Nanobody replacements against a bacterial heme-binding protein

The binder, a nanobody, covered a largely helical surface of a heme-binding protein from Pseudomonadota, where an exposed tryptophan and small nonpolar side chains lay among glutamates. Nothing was measured: all structures and outcomes were computational predictions.

Target: MSLELASKAVDGAIKDCRKKGYSVAVAVVDRGGNVTALLRDRFAGPHTIETAIRKAWTANSFRQSTAVLAGMLKEGRIPDQVQHNPGALLVGGGLVITAQGETLGGIGVSGAPPGSSERDSIDGACAEAGLAAIWEDLELAE

Starting nanobody: DVQLQESGGGLVQAGGSLRLSCAASGSILSLFMMGWWRQAPGKEREFVARIDKDGDITLADSVKGRFTISIDSAENTLALQMNRLKPEDTAVYYCFAFKGQPYWGQGTQVTVSS

Backbone model:
């Protein structure tokens, strides 16, 4: 995934959260878990930078949204010790970036309040808007 | 995983109308957005219409004023009403949905004869 697409995804997620009245940090990581793009909106707390990175890393590494992982943890389907991995954060707001059946990386958003449930993460909805901004370019790539 | 199934395609005379429908597995209201794309023979797949979770609608310039997209939450379906059809609208029409990634239906053929 190119820097240009990673930047576009980050921008799309920030804009969606702004539309909802929230300032967030957004990170995209590549398949190796390295940050490719990061933006923090001016009112997002400094803690949101690391949180967004860890959500993106977690979604990429586990190949699953962090909201689903949080649910699995709550249901006892994965060990609590997974949360002790220094890079892991099993909290909604991280999504896998997928194109044509391949994992390309992850996107993470941090700074919006909790949703109505762990599976209705506001950070996750903003991350989804970021992916929606680039999906056409990803699907039409040769 | 989202599964999509189109219906309502067929042969129609120029100036006529067709209504396409798309059934989704799971709740259609849980999707970030849904829409329609089409592909004519020998051409790239092109955007037709989408509706997002907030109800915001986007239409391609080539179909504005002729096509209408809507969601029927009671039937759990997406619809595309196509009016004043032209031979240029002949294509396979694909339903798509977005939930973290795009999902595609198998397509339904629309043929507009002159």
């Amino acid at each position: 995934m190119s820097l240009e697409l990673a930047s576009k995804a980050v921008d799309g997620a920030i804009k969606d959260c702004r539309k909802k009245g929230y300032s967030v940090a957004v990170a995209v990581v590549d398949r190796g878990g390295n940050v490719t793009a990061l933006l923090r909106d001016r009112f997002a707390g400094p803690h949101t930078i690391e949180t967004a990175i860890r959500k993106a890393w977690t979604a990429n590494s586990f190949r699953q949204s962090t909201a689903v992982l949080a649910g699995m943890l709550k249901e006892g389907r994965i060990p609590d010790q997974v949360q002790h991995n220094p890079g892991a954060l099993l909290v909604g707001g991280g999504l896998v970036i997928t194109a044509q059946g391949e994992t390309l990386g992850g996107i993470g958003v941090s700074g919006a309040p909790p949703g109505s449930s762990e599976r209705d993460s506001i950070d996750g909805a903003c991350a989804e808007a970021g992916l929606a901004a680039i999906w056409e370019d990803l699907e039409l790539a040769e | 995983d989202v599964q999509l199934q189109e219906s309502g395609g067929g042969l129609v005379q120029a100036g006529g109308s067709l209504r396409l429908s798309c059934a989704a597995s799971g709740s259609i209201l849980s999707l970030f957005m849904m829409g329609w794309w089409r592909q004519a023979p020998g051409k790239e797949r092109e955007f037709v219409a989408r509706i997002d979770k907030d109800g915001d609608i986007t239409l391609a310039d080539s179909v504005k004023g002729r096509f209408t997209i809507s969601i029927d939450s009671a039937e759990n379906t997406l619809a595309l009403q196509m009016n004043r059809l032209k031979p240029e609208d002949t294509a396979v029409y694909y339903c798509f949905a977005f939930k973290g990634q795009p999902y595609w239906g198998q397509g339904t053929q629309v043929t507009v004869s002159s």

Numbering runs sequentially along each chain, without an antibody scheme. Replaced residues always belong to the binder. Each mutant was built from and compared with the parent, the best design up to then.

1. P102S replaced a CDR3 proline that lay against the target's Trp135 and Glu139. The modelled interface was less stable, and the starting design remained the parent. The mutant could not be placed reliably; a small polar serine probably covered the tryptophan ring less well.

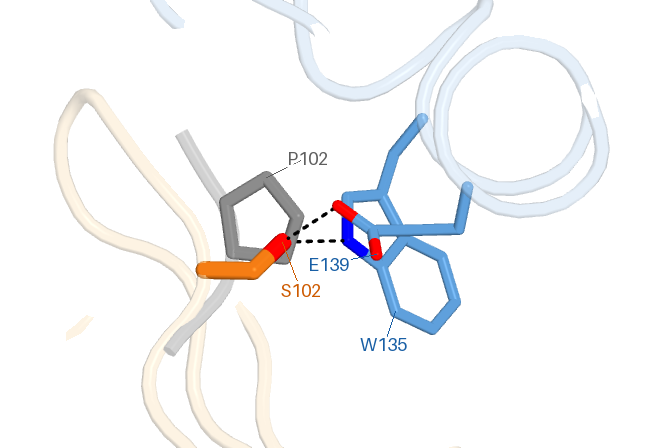
P102S beside target Trp135 and Glu139, with the old side chain gray, the new one orange and target residues blue. These views use one predicted model apiece and draw its polar contacts as dashes; the discussion ignores those that don't recur across predictions.

2. F96W/F98S changed two CDR3 rings. Both touched the target's Trp135, and Phe98 also met Glu128, Leu131 and Ala132. The predicted outcome was a decline in binding, with no dependable pose. Serine may have left a gap, or tryptophan may have crowded its neighbours.

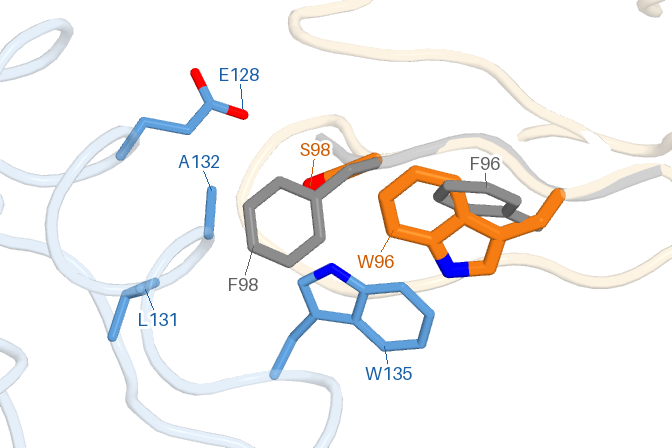
F96W/F98S with target Glu128, Leu131, Ala132 and Trp135.

3. In F32Y/M33E/P102A, CDR1's Phe32 had rested on the target's Glu128, Ala129 and Ala132, Met33 on Trp135, and Pro102 on Trp135 and Glu139. The mutant was expected to bind far more tightly and became the parent. Tyr32 and Ala102 kept the old contacts, while Glu33 hydrogen-bonded to Trp135 but sat near the like-charged Glu136.

Elsewhere, binder Arg50 gained a salt bridge to Glu136, and Lys53 approached the target's like-charged Lys20. The binder's Asp56 lost its salt bridge to Lys19, Trp37 left Trp135, and Phe98 left Glu128. A small shift in seating may have helped, but no single replacement could be credited.

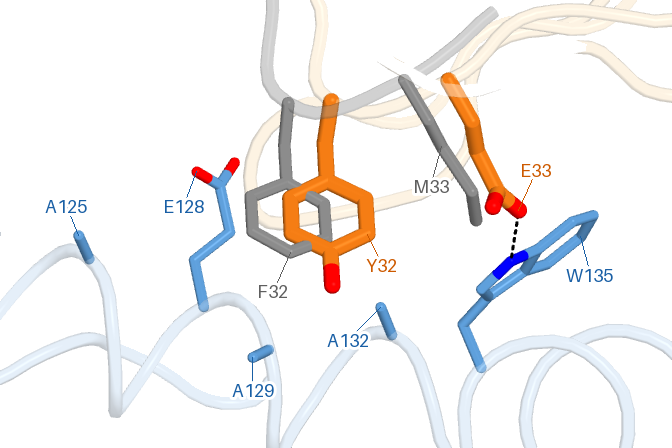
F32Y and M33E with target Glu128, Ala129, Ala132 and Trp135.

4. R50K/F98V/G100E altered CDR2's salt bridge to target Glu136, the ring on Leu131, Ala132 and Trp135, and a glycine whose backbone hydrogen-bonded to Glu128. Computed binding was much weaker than the parent's, and no pose was trustworthy. Valine may have underfilled the ring's site, and the new glutamate may have repelled Glu128.

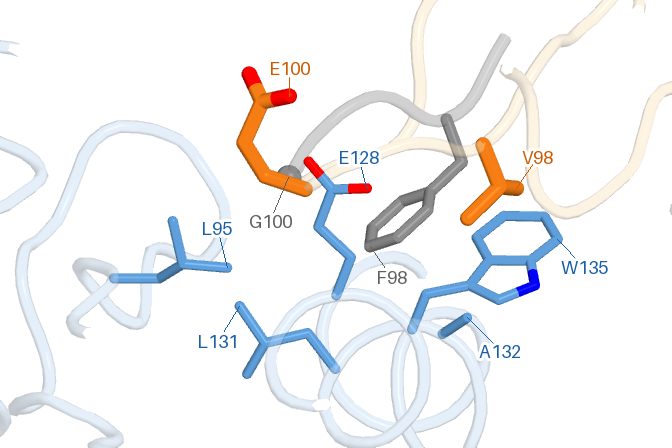
F98V and G100E with target Leu95, Glu128, Leu131, Ala132 and Trp135.

5. F98Y added a hydroxyl to the ring lying on the target's Leu131, Ala132 and Trp135. Predicted affinity sank far below the parent's, and the binder found no settled position. The nonpolar site plausibly offered the hydroxyl neither room nor a partner.

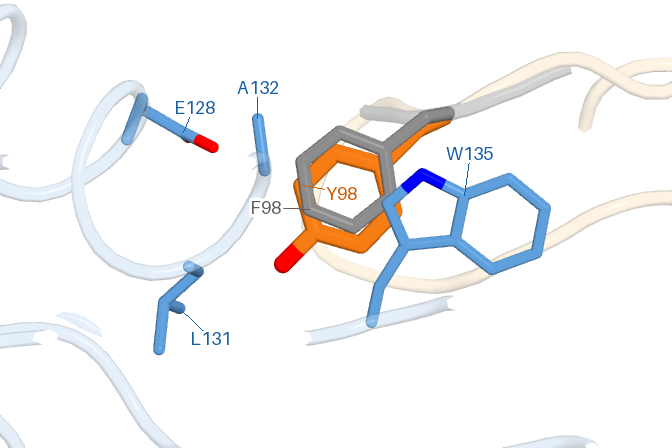
F98Y with target Glu128, Leu131, Ala132 and Trp135.

6. Y32I/F96Y/K99W replaced the ring on target Glu128, Ala129 and Ala132, a ring on Trp135, and a lysine that grazed Glu128. The modelled interface was far less stable, with an uncertain pose. Branched isoleucine may have fitted the alanines poorly, though losing a positive charge near Glu128 could also have mattered.

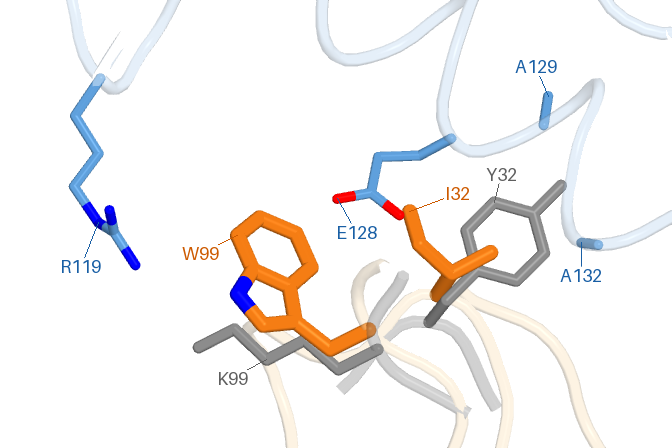
Y32I and K99W with target Arg119, Glu128, Ala129 and Ala132.

7. F96K/K99P/G100T changed CDR3's Phe96, on target Trp135, along with Lys99, at the edge of Glu128, and Gly100, bonded to it through the backbone. Predicted binding declined steeply, and no credible complex emerged. An aromatic contact was removed, and proline and threonine may have bent the loop out of shape.

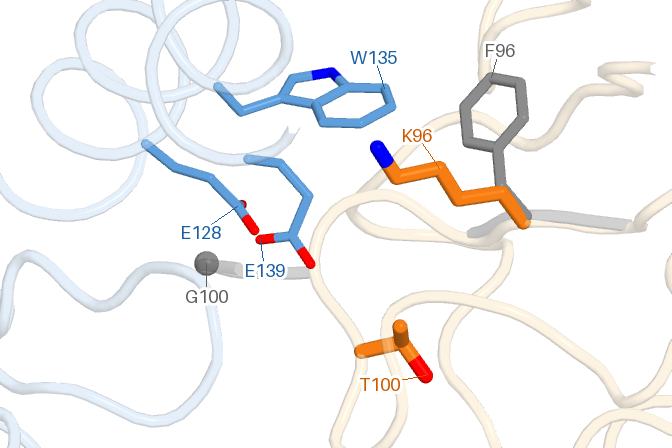
F96K and G100T with target Glu128, Trp135 and Glu139.

8. F96Y/G100K again altered the ring on target Trp135 and the glycine hydrogen-bonded to Glu128. This mutant was expected to bind more tightly and became the parent. Tyr96 stayed on Trp135, while Lys100 kept the backbone bond and added packing against Leu95 and Glu128. Binder Glu33 lost its hydrogen bond to Trp135. Lysine's reach and charge plausibly suited this acidic spot, but its effect was not separated from the tyrosine's.

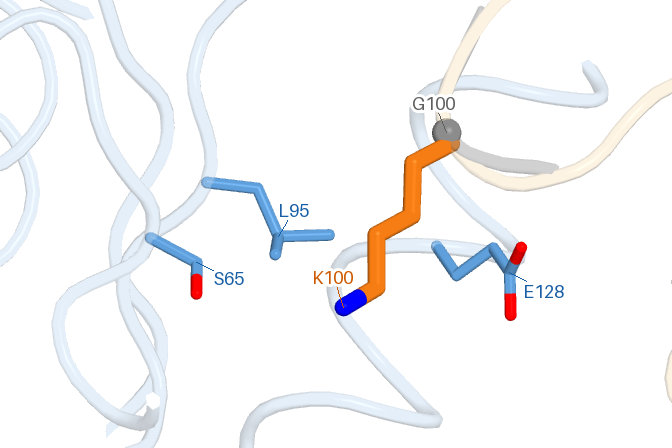
G100K with target Ser65, Leu95 and Glu128.

9. Y32N/R50I replaced the ring on the target's Glu128, Ala129 and Ala132 and the arginine paired with Glu136. Computed binding was much weaker, and the placement was unreliable. The loss of a broad packing surface, a positive charge, or both could have been responsible.

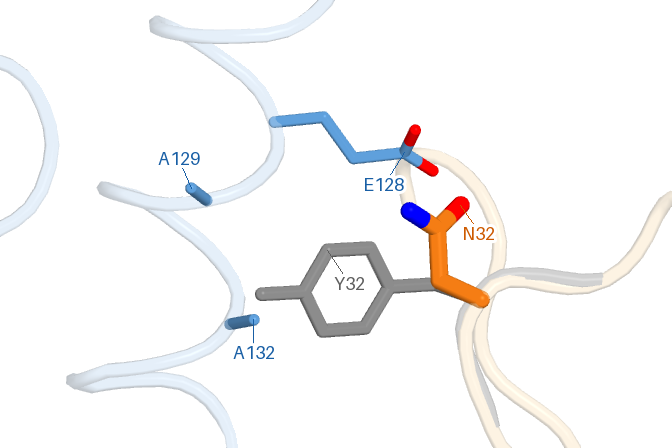
Y32N with target Glu128, Ala129 and Ala132.

10. R50K changed only the arginine salt-bridged to target Glu136. Predicted affinity stayed about level, and the parent was retained. Lys50 made only marginal contact with Glu136, while binder Glu33 regained its hydrogen bond to Trp135. Nearby positive charge may have sufficed, or the regained bond compensated. This suggested that mutant 4 had suffered mainly from its other replacements.

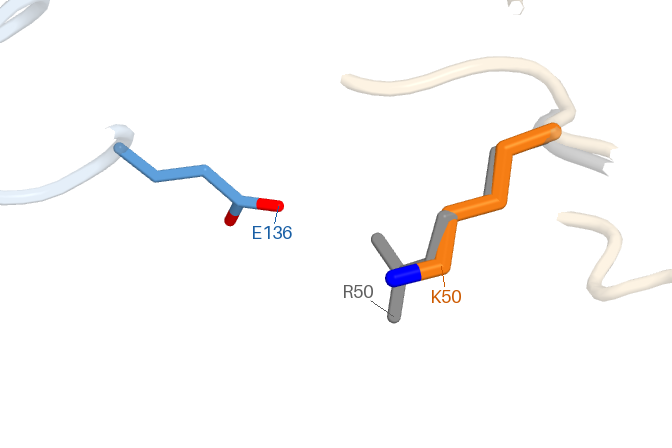
R50K beside target Glu136.

11. R50H put histidine in place of the same partner of target Glu136. The modelled interface was far less stable and had no well-defined pose. Shorter and mostly neutral, histidine probably could not offset the acidic surface as arginine or lysine did.

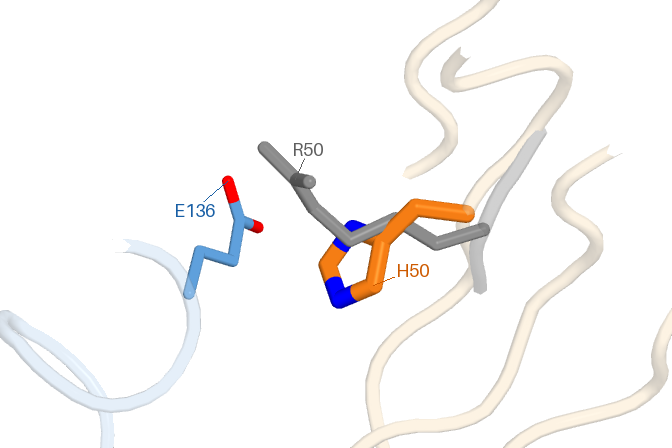
R50H beside target Glu136.

12. Y32V/Y96F/K100G replaced the ring on target Glu128, Ala129 and Ala132, and undid mutant 8's residues on Trp135 and on Leu95 and Glu128. Predicted binding fell sharply. Val32 reached only Glu128, Phe96 stayed on Trp135, and Gly100 kept just the backbone bond. Binder Gln101 lost contact with target Thr98, although Glu33 again bonded to Trp135. Reduced packing on the alanines and Leu95 was a likely cause.

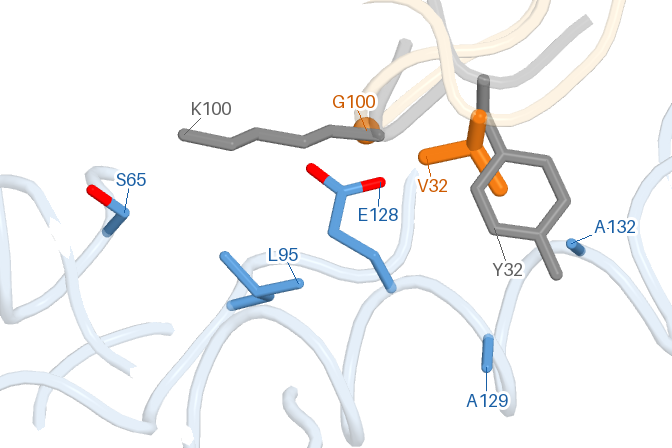
Y32V and K100G with target Ser65, Leu95, Glu128, Ala129 and Ala132.

13. In Y32F/E33R/A102R, Tyr32 had covered the target's Glu128, Ala129 and Ala132, Glu33 had sat near Glu136, and Ala102 had touched Trp135 and Glu139. The mutant was expected to bind far less tightly and could not be positioned with confidence. The arginines' charge matched the nearby glutamates, so bulk may have been the problem; the lost hydroxyl was another candidate.

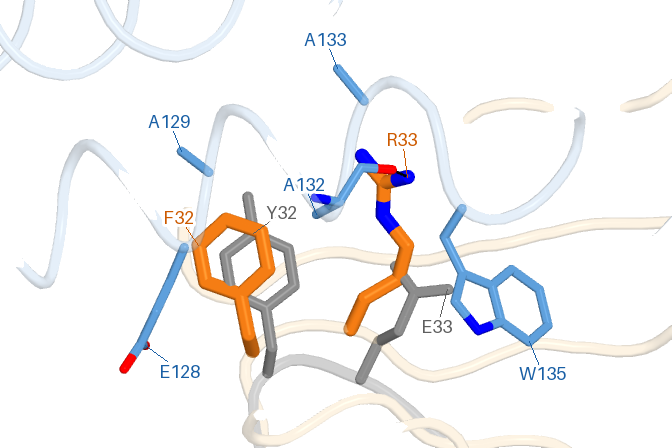
Y32F and E33R with target Glu128, Ala129, Ala132, Ala133 and Trp135.

14. Y32K/F98L replaced the two rings that together covered the target's Glu128, Ala129, Leu131, Ala132 and Trp135. Computed binding was much weaker, with no convincing pose. Neither new side chain offered a flat face, which this stretch of helix seemed to favor.

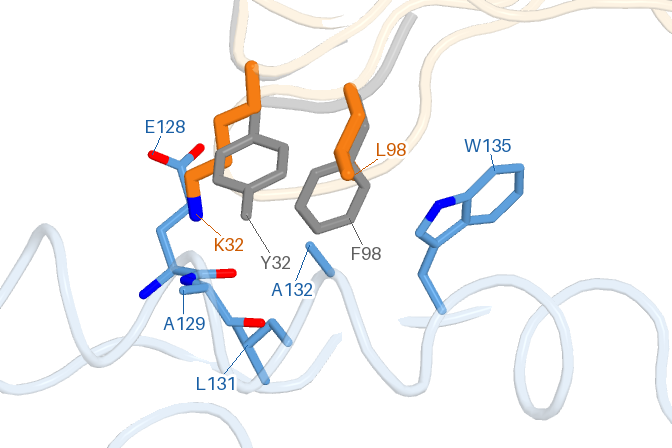
Y32K/F98L with target Glu128, Ala129, Leu131, Ala132 and Trp135.

15. F98M exchanged the ring on target Leu131, Ala132 and Trp135 for a flexible nonpolar chain. Predicted affinity dropped far below the parent's, and the pose was again uncertain. Together with F98Y, this suggested that the site required phenylalanine's shape as well as its hydrophobicity.

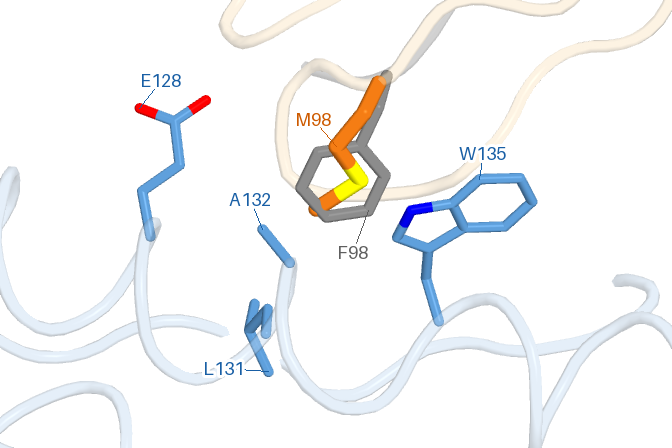
F98M with target Glu128, Leu131, Ala132 and Trp135.

16. A102V enlarged the alanine against the target's Trp135 and Glu139. The modelled interface was more stable, and the replacement was kept. Val102 held both contacts, framework Trp37 returned to Trp135, and binder Glu33 no longer lay close to Glu136. Two extra methyl groups probably filled the space better and eased the binder's seating.

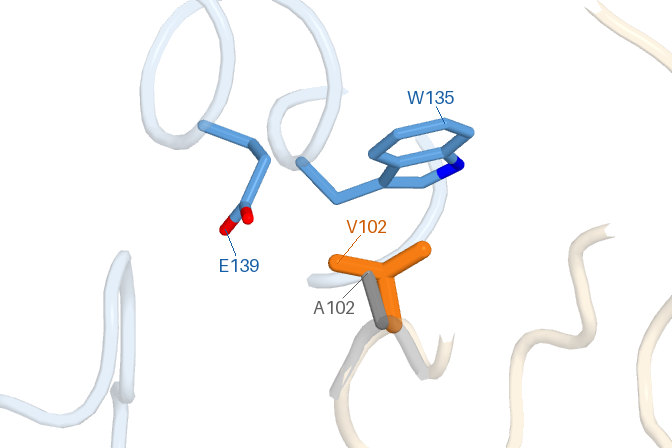
A102V beside target Trp135 and Glu139.

Mutant 16 was the best design overall, carrying F32Y/M33E/F96Y/G100K/A102V. Its interface was modelled with confidence, and it was predicted to bind far better than the starting nanobody.

Final sequence: DVQLQESGGGLVQAGGSLRLSCAASGSILSLYEMGWWRQAPGKEREFVARIDKDGDITLADSVKGRFTISIDSAENTLALQMNRLKPEDTAVYYCYAFKKQVYWGQGTQVTVSS

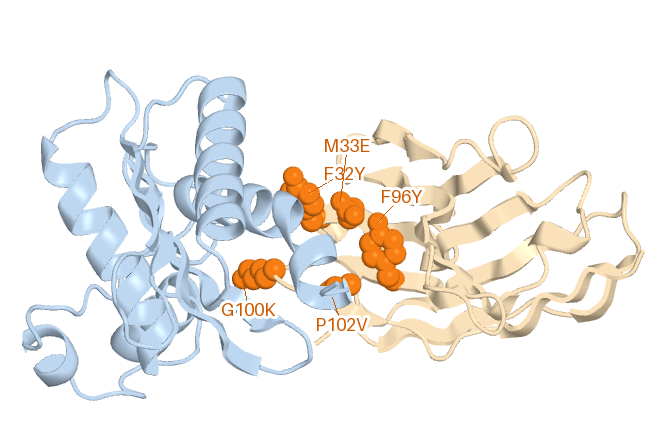
The final complex, with the target pale blue, the binder pale orange and side chains that differ from the start as orange spheres.

The predictions favored enclosing the target's Trp135 with the binder's Trp37, Tyr96, Phe98, Val102 and Trp104. The two framework tryptophans were never varied; Trp37 also touched Glu136 and Leu140, and Trp104 hydrogen-bonded to Glu139. Position 98 did best as phenylalanine, spanning Leu131, Ala132 and Trp135, and position 102 as a compact nonpolar residue.

Around that core, the predictions favored a long, positive side chain at 50 near Glu136. They also favored tyrosine at 32 over Ala129 and Ala132, and lysine at 100 against Leu95 and Glu128, though neither was tested alone.

The clearest things to avoid were tyrosine or methionine at 98, histidine at 50 and serine at 102. Nonaromatic residues at 32 and arginines at 33 and 102 also fared poorly in the models, but only alongside other replacements.